# Nanobody variants against a Bacteroidales ClpS protein

The target is the adaptor protein ClpS core domain-containing protein from Bacteroidales bacterium.

Target sequence: MTKRAPRPEDSSRHEDNERSLMLINDDINSFDHVIKSLVEVCGHDNIQAEQCAVLTHIKGGCVIKIADHATLEKMSAELRELSLDTVLI

Starting nanobody, numbered sequentially along the chain: EVQLVESGGGLVQAGGSLRLSCAASGFTVNGELMGWYRQAPGKQRVVVASILSSRVIYYPDSVKGRFTISRDNAKNTVYLQMNSLKPEDTAVYYCAKEDLGRFNSPLHWGQGTQVTVSS

A model of the two together, with the target as the first chain:
């Protein structure tokens, strides 16, 4: 028995197996490096990446992607190779 | 060197409006992450608005919809329009510049301008 209530037309609902990847603030990387990394790894456009970089800096972290666990683990590993810290929530 | 001079604070009744100005010198505000912070007595200094560009702006929920940050690049000045003011908005308001070369760098601060909202 599945507990998921599949409403494909309801775009505001999260799937049960989705997680969140949060970028964590650091004192090493420049804004430009963070922005380029989010564009390259997470597929952000420049405005989205700039917003996430600003939020990460100001609030200490920012959710940068919501996807299945395997997708986020791959992104996290790629971001770690670019010296960026993330956590799965 | 980098200087930030705030103005426009004062006493206003609840529901009223004020516009703060931050005149910057020693750098060009365009392309920098600029912000407004406030500090109420006995509390930590907290952000109330940040602007990197006309399309990259941040407000915390406590002021979203009431406060608007903007900049005039020709005057090298950043503004904070504050509407629907409440007594809890009472604080010293500071203009700040971030160092984009490092994520966790010290902010450059102005001297602050007092905003007092009476009931």
């Amino acid at each position: 028995m599945t507990k998921r209530a599949p409403r494909p037309e309801d775009s505001s609902r999260h799937e049960d197996n989705e997680r969140s990847l949060m970028l964590i603030n650091d004192d090493i990387n420049s804004f430009d490096h963070v922005i380029k990394s989010l564009v390259e790894v997470c597929g952000h456009d420049n405005i989205q990446a700039e917003q996430c970089a600003v939020l990460t800096h100001i609030k200490g972290g920012c959710v940068i992607k919501i996807a299945d666990h395997a997708t986020l683990e791959k992104m996290s590993a790629e971001l770690r190779e670019l010296s960026l810290d993330t956590v799965l929530i | 060197e980098v200087q930030l001079v705030e103005s426009g604070g004062g006493l206003v009744q609840a529901g009223g409006s004020l516009r703060l100005s931050c005149a910057a010198s020693g750098f060009t505000v365009n392309g920098e992450l600029m912000g407004w912070y406030r500090q109420a007595p006995g509390k930590q200094r907290v952000v109330v608005a940040s602007i990197l560009s006309s399309r990259v702006i941040y407000y915390p929920d406590s002021v979203k919809g009431r406060f608007t940050i903007s900049r005039d690049n020709a005057k090298n000045t950043v503004y904070l329009q504050m509407n629907s003011l409440k007594p809890e908005d009472t604080a010293v308001y500071y203009c700040a510049k971030e160092d984009l070369g490092r994520f966790n760098s010290p902010l450059h601060w102005g001297q602050g301008t007092q905003v007092t909202v009476s009931s």

Every structure, gain, loss and tie described here is computed rather than measured.

## The CDR2 and CDR3 loops

Trial 1. If S50A+N104Y is applied to the binder, predicted binding goes down. The changes remove a hydroxyl in CDR2 and add an aromatic ring in CDR3. Neither the start nor this variant can be placed reliably on the target, so contacts cannot explain the drop.

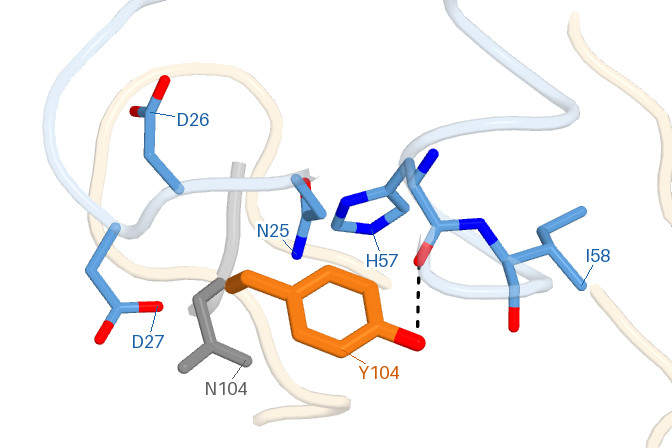
N104Y near target N25, D26, D27, H57 and I58, with the old side chain gray, the new one orange and target residues blue. Throughout, dashed lines are the polar contacts of just the one model drawn; the discussion ignores those that don't recur across predictions.

Trial 2. Applied to the starting binder, Y58P+R102K is predicted to be detrimental. Proline removes a ring and constrains the CDR2 backbone, while lysine preserves a positive charge in CDR3. The first is chemically more drastic, but with no trustworthy structure the cause stays open.

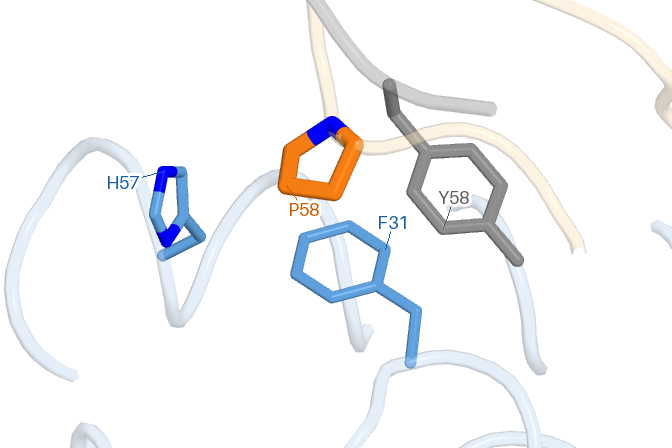
Y58P near target F31 and H57, with the old binder laid onto the new pose.

Trial 3. After Y58Q+F103L, the binder shows a loss in computed affinity. CDR2 and CDR3 each give up an aromatic side chain, one for an amide and one for a branched hydrocarbon. The binding mode remains uncertain, and the two effects cannot be separated.

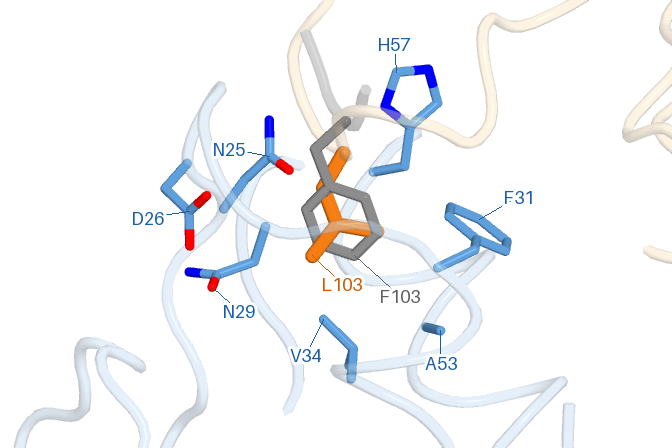
F103L among target N25, F31, V34, A53 and H57.

Trial 4. The binder carrying E98K+L100K roughly matches the start in predicted binding. Two lysines make CDR3 more positive, which might seem to suit an acidic target, yet no well-defined complex emerges. The start remains the current lead.

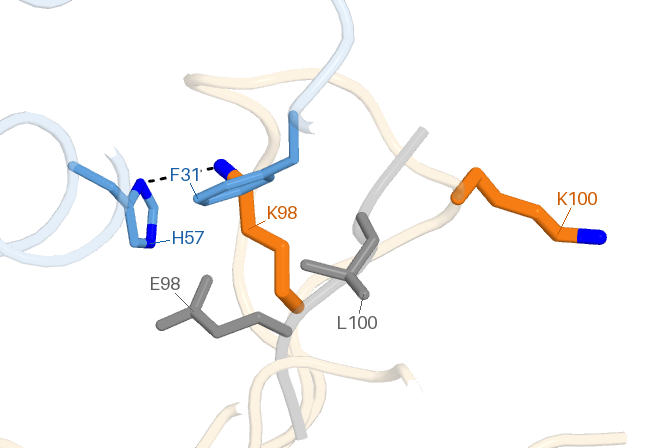
E98K+L100K beside target F31 and H57.

Trial 5. E98A+N104R — predicted call: far better. The binder now has a credible position on the target. In CDR3, its R104 lies against target loop residues N25, D26 and D27 and hydrogen-bonds to the backbone of N25, while its main chain pairs with that of D26. Binder A98 only grazes target H57.

A long, positive side chain plausibly suits a loop bearing two aspartates, and alanine may relieve an awkwardly placed charge, though neither change is tested alone. This variant becomes the current lead.

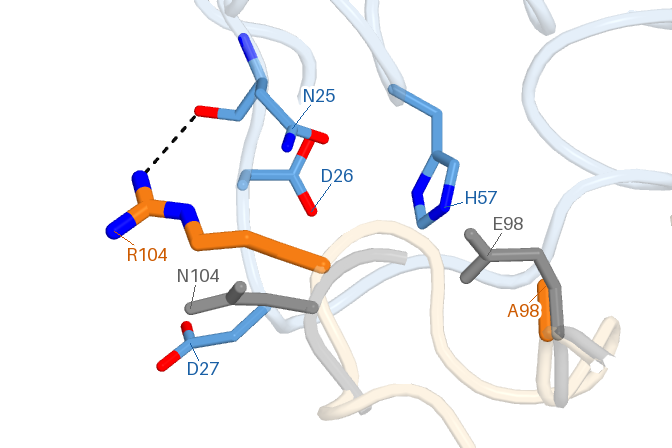
E98A+N104R with target N25, D26, D27 and H57.

## The target's helical face

Trial 6. If L33I+F103L is applied to the current lead, predicted binding falls sharply. Beforehand, binder L33 in CDR1 rests on target F31, V54 and H57. Binder F103 sits among target N25, F31, V34, A53, T56 and H57, with its backbone hydrogen-bonded to N29 and H57. The variant has no dependable placement. Both replacements are hydrophobic, which suggests a problem of shape, perhaps from isoleucine branching closer to the backbone.

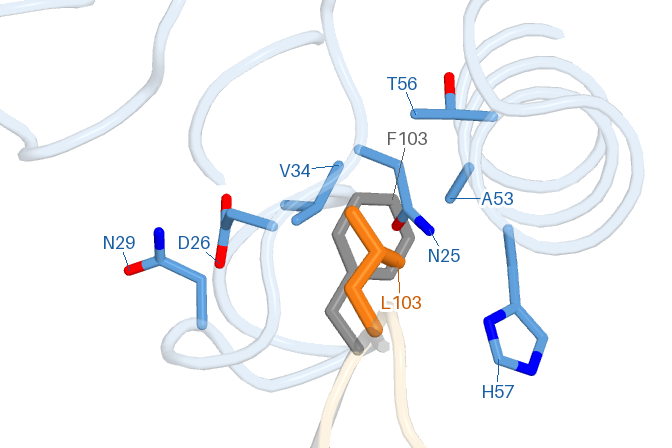
F103L surrounded by target N25, V34, A53, T56 and H57.

Trial 7. Applied to this binder, F103T+L107G is predicted to be highly detrimental, and the complex loses its definition. Threonine is probably too short and polar for the largely hydrophobic pocket around binder position 103. Binder L107 only brushes target H57, but glycine there could also loosen CDR3.

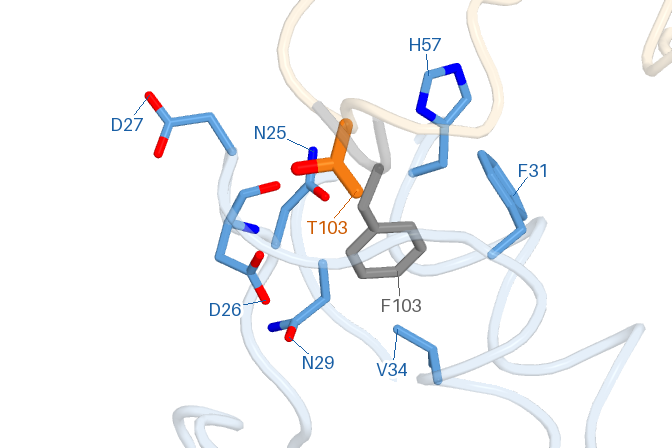
F103T laid onto the earlier design's pose, near target N25, N29, F31, V34 and H57.

Trial 8. After Y58Q+R102A, the binder shows a large loss in modelled affinity. In the current lead, binder Y58 leans on target L55 and I58, whereas binder R102 merely skims target N29, S30 and F31. The variant cannot be positioned with confidence. Losing the ring over that hydrophobic patch is the likelier cause, though it is not isolated.

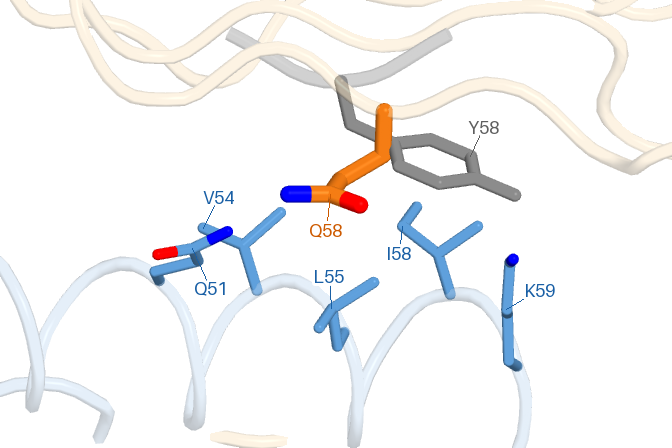
Y58Q facing target Q51, V54, L55, I58 and K59.

Trial 9. The binder carrying V56M+L100M falls far short of the current lead in predicted binding. Binder V56 fits against target I47, E50, Q51 and V54 along one helix. Binder L100 touches target F31 and shares a backbone hydrogen bond with it. With two methionines, no clear arrangement survives. The longer side chain may crowd the helix at binder position 56, but this pair alone cannot establish that.

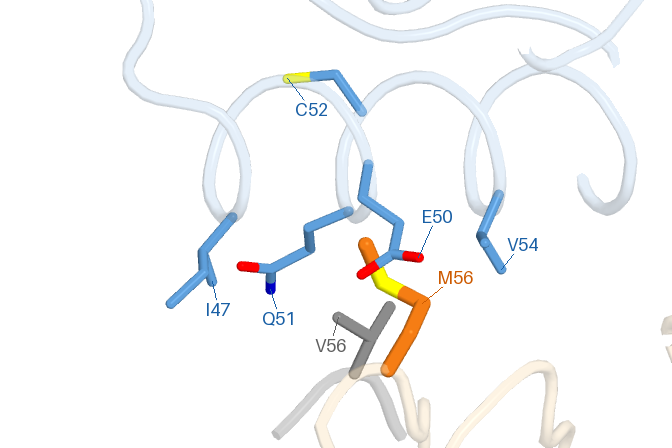
V56M against target I47, E50, Q51 and V54.

Trial 10. R55G+F103L — predicted call: far worse. Binder R55 in CDR2 lies against target I47, and binder F103 occupies the pocket by target F31 and V34. The variant's position is unresolved. Glycine removes the side chain that meets I47 and makes CDR2 more flexible, either of which could contribute.

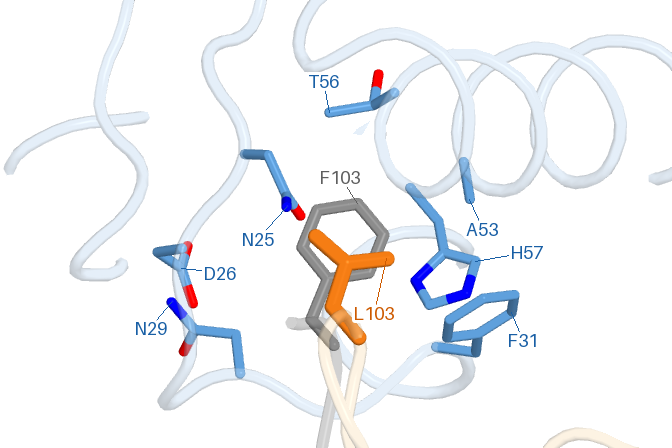
F103L with target N25, N29, F31, A53, T56 and H57.

## The acidic loop and neighbouring surfaces

Trial 11. If G101S+R102I is applied to the binder, predicted binding goes up. Binder I102 rests on target D27, replacing arginine's glancing contacts with N29, S30 and F31. Binder S101, like the glycine before it, hardly meets target N29 and S30, and binder F103 gains a contact with target D26.

Even beside an acidic loop, a compact branched side chain may fit better than a flexible cation, although serine could also help by restraining CDR3. Both changes enter the current lead.

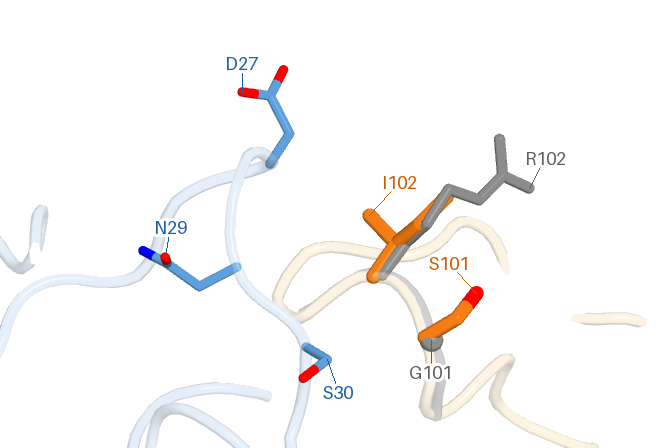
G101S+R102I beside target D27, N29 and S30.

Trial 12. Applied to the current lead, V56A+I102L is predicted to be very harmful, leaving no reliable complex. Alanine has less surface to offer the target helix from I47 to V54, where binder V56 sits. Leucine keeps the size of binder I102 but moves its branch point, which may spoil the fit on target D27.

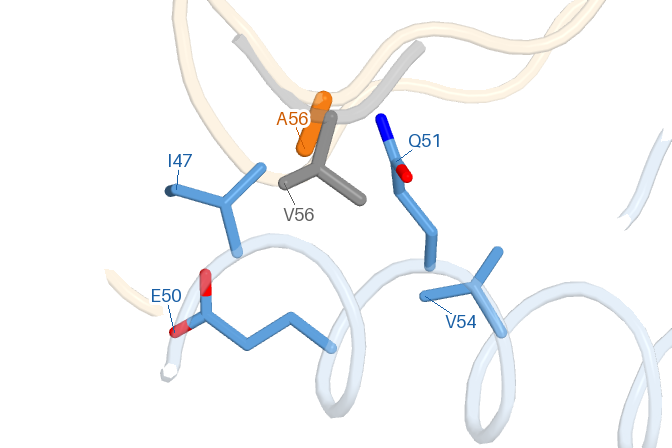
V56A laid onto the earlier design's pose, against target I47, E50, Q51 and V54.

Trial 13. After L100W+S105G, expected affinity drops steeply and the binding mode becomes unclear. Binder L100 lies close enough to target F31 for their backbones to hydrogen-bond, so a bulky indole may not fit. Binder S105 makes only slight contact with target H57, but glycine could unsettle the loop.

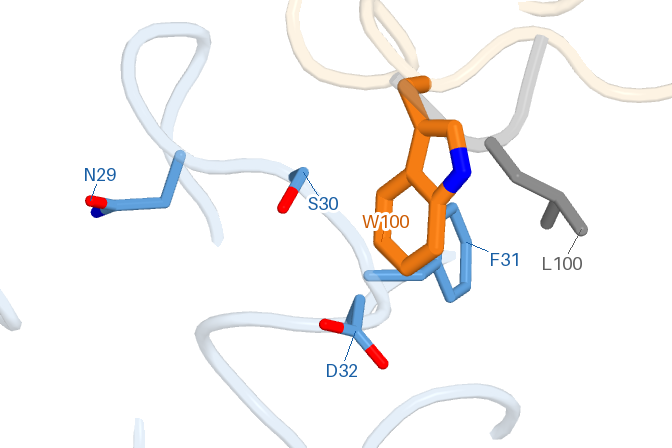
L100W laid onto the earlier design's pose, by target N29, S30, F31 and D32.

Trial 14. The binder carrying L100M+F103L outperforms the current lead in predicted binding and takes its place. Binder M100 keeps both the packing and the backbone hydrogen bond with target F31. Binder L103 retains the backbone bonds to target N29 and H57 and still touches N25, F31, V34 and A53, but gives up phenylalanine's packing against L23, D26, T56 and H57.

These contacts do not explain the gain. F103L also appears in the losing trials 3, 6 and 10, and L100M in trial 9. Those losses may therefore come from the accompanying changes, or these two residues may help only in the present loop.

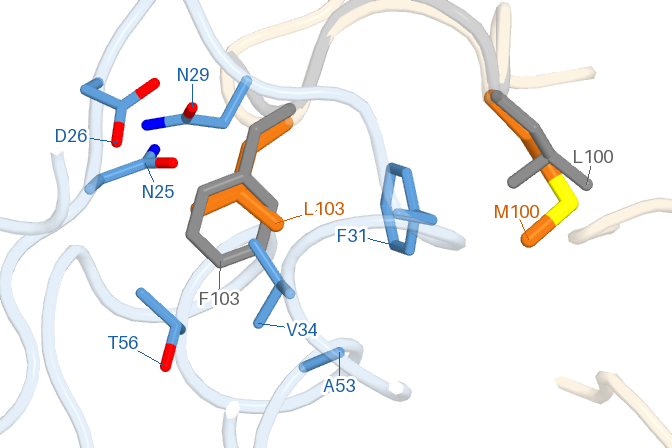
L100M+F103L among target N25, N29, F31, V34 and A53.

Trial 15. D99I+L103H — predicted call: far worse. The variant finds no convincing position. Histidine brings a polar ring to the pocket where binder L103 meets target F31, V34 and A53, echoing threonine in trial 7. Binder D99 scarcely reaches target F31, though it might help shape CDR3.

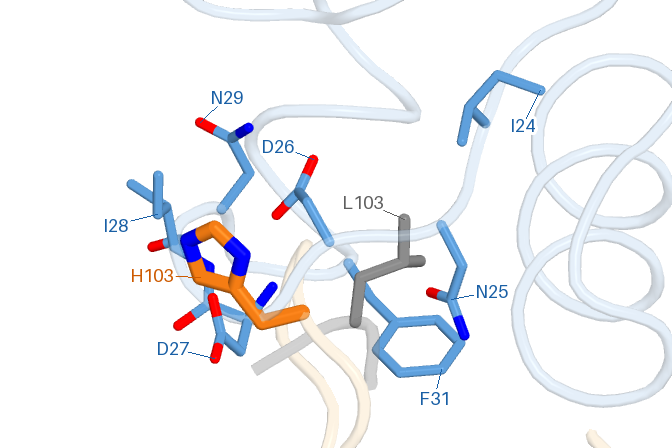
L103H laid onto the earlier design's pose, near target I24 through N29 and F31.

Trial 16. If I102S+L103F is applied to the binder, predicted binding goes down a long way, although the complex stays well defined. Binder F103 recovers its packing on target T56 and H57, but binder S102 only skims target D27 through F31. Binder R104 gains a backbone hydrogen bond to target H57, yet loses its packing on N25, its bond to the N25 backbone and its main-chain pairing with D26.

Since earlier leads accommodate phenylalanine, a reasonable inference is that binder I102 helps hold its neighbour R104 against the target loop.

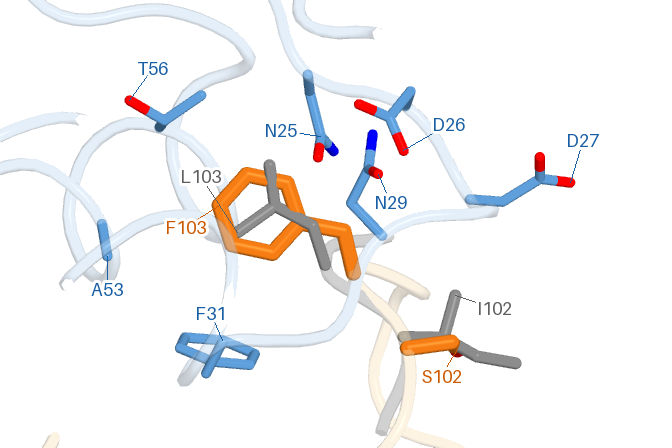
I102S+L103F with target N25, D26, D27, F31, A53 and T56.

Trial 17. Applied to this binder, I102N+S105N is predicted to be strongly detrimental, and its placement becomes uncertain. One polar amide replaces the isoleucine resting on target D27, and another replaces a serine at the edge of target H57. The result fits a preference for isoleucine at binder position 102, without clearing S105N.

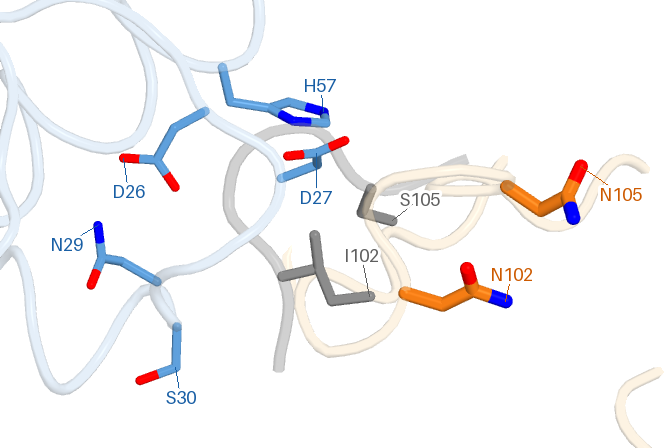
I102N+S105N laid onto the earlier design's pose, near target D26, D27, N29, S30 and H57.

Trial 18. After Y58L+I102Y, the binder shows a large loss in computed affinity and no settled binding mode. Binder Y58 spans target L55, I58 and K59, a surface leucine may be too small to cover. Tyrosine at binder position 102 may in turn be too bulky beside target D27. The current lead stands.

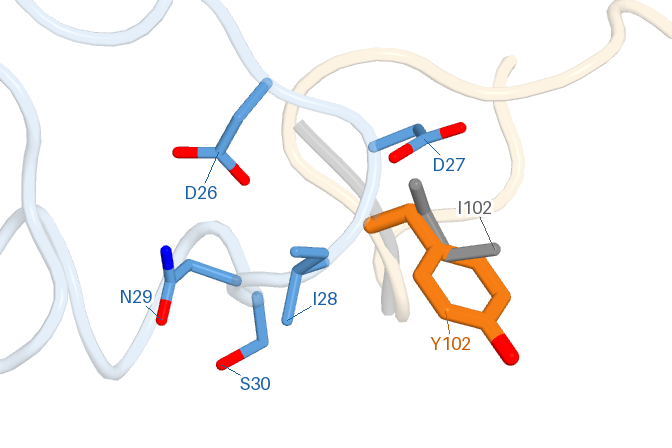
I102Y along target D26, D27, I28, N29 and S30.

## The whole interface

The best design comes from trial 14 and carries E98A+L100M+G101S+R102I+F103L+N104R. Its interface is modelled with confidence, and it is predicted to bind far better than the start.

Final sequence: EVQLVESGGGLVQAGGSLRLSCAASGFTVNGELMGWYRQAPGKQRVVVASILSSRVIYYPDSVKGRFTISRDNAKNTVYLQMNSLKPEDTAVYYCAKADMSILRSPLHWGQGTQVTVSS

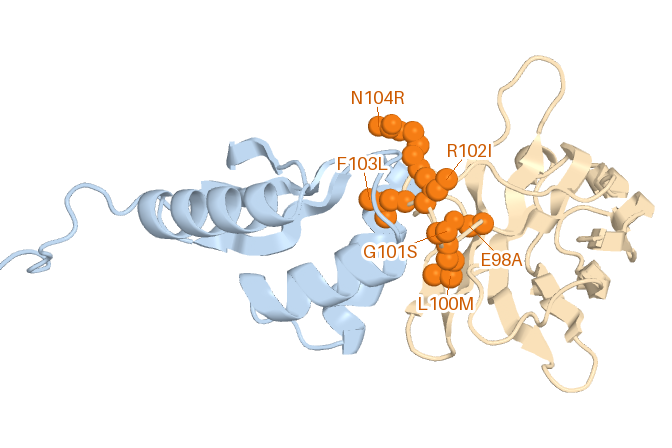
The final complex, with the target pale blue, the binder pale orange and side chains that differ from the start as orange spheres.

The predictions favor a CDR3 that follows the target from N25 to F31 through backbone hydrogen bonds at binder positions 100, 103 and 104. The preferred side chains are arginine at 104 along the acidic loop, isoleucine at 102 on target D27, and a hydrophobic residue at 103 in the pocket by target F31, V34 and A53. Leucine there does best when paired with methionine at 100. Small residues at 98 and 101 accompany the gains while making little contact.

On the helical face, the favored binder keeps L33 against target F31, V54 and H57, and the unvaried L52 against E50 and V54. It also keeps R55 on target I47, a compact V56 beside I47, E50 and Q51, and an aromatic Y58 across L55, I58 and K59.

The predictions disfavor polar residues at binder position 103, departures from isoleucine at 102, tryptophan at 100, isoleucine at 33, resizing V56, removing the Y58 ring, and glycine at 55, 105 or 107. Because every change is tested in a pair, each single-position preference remains an inference.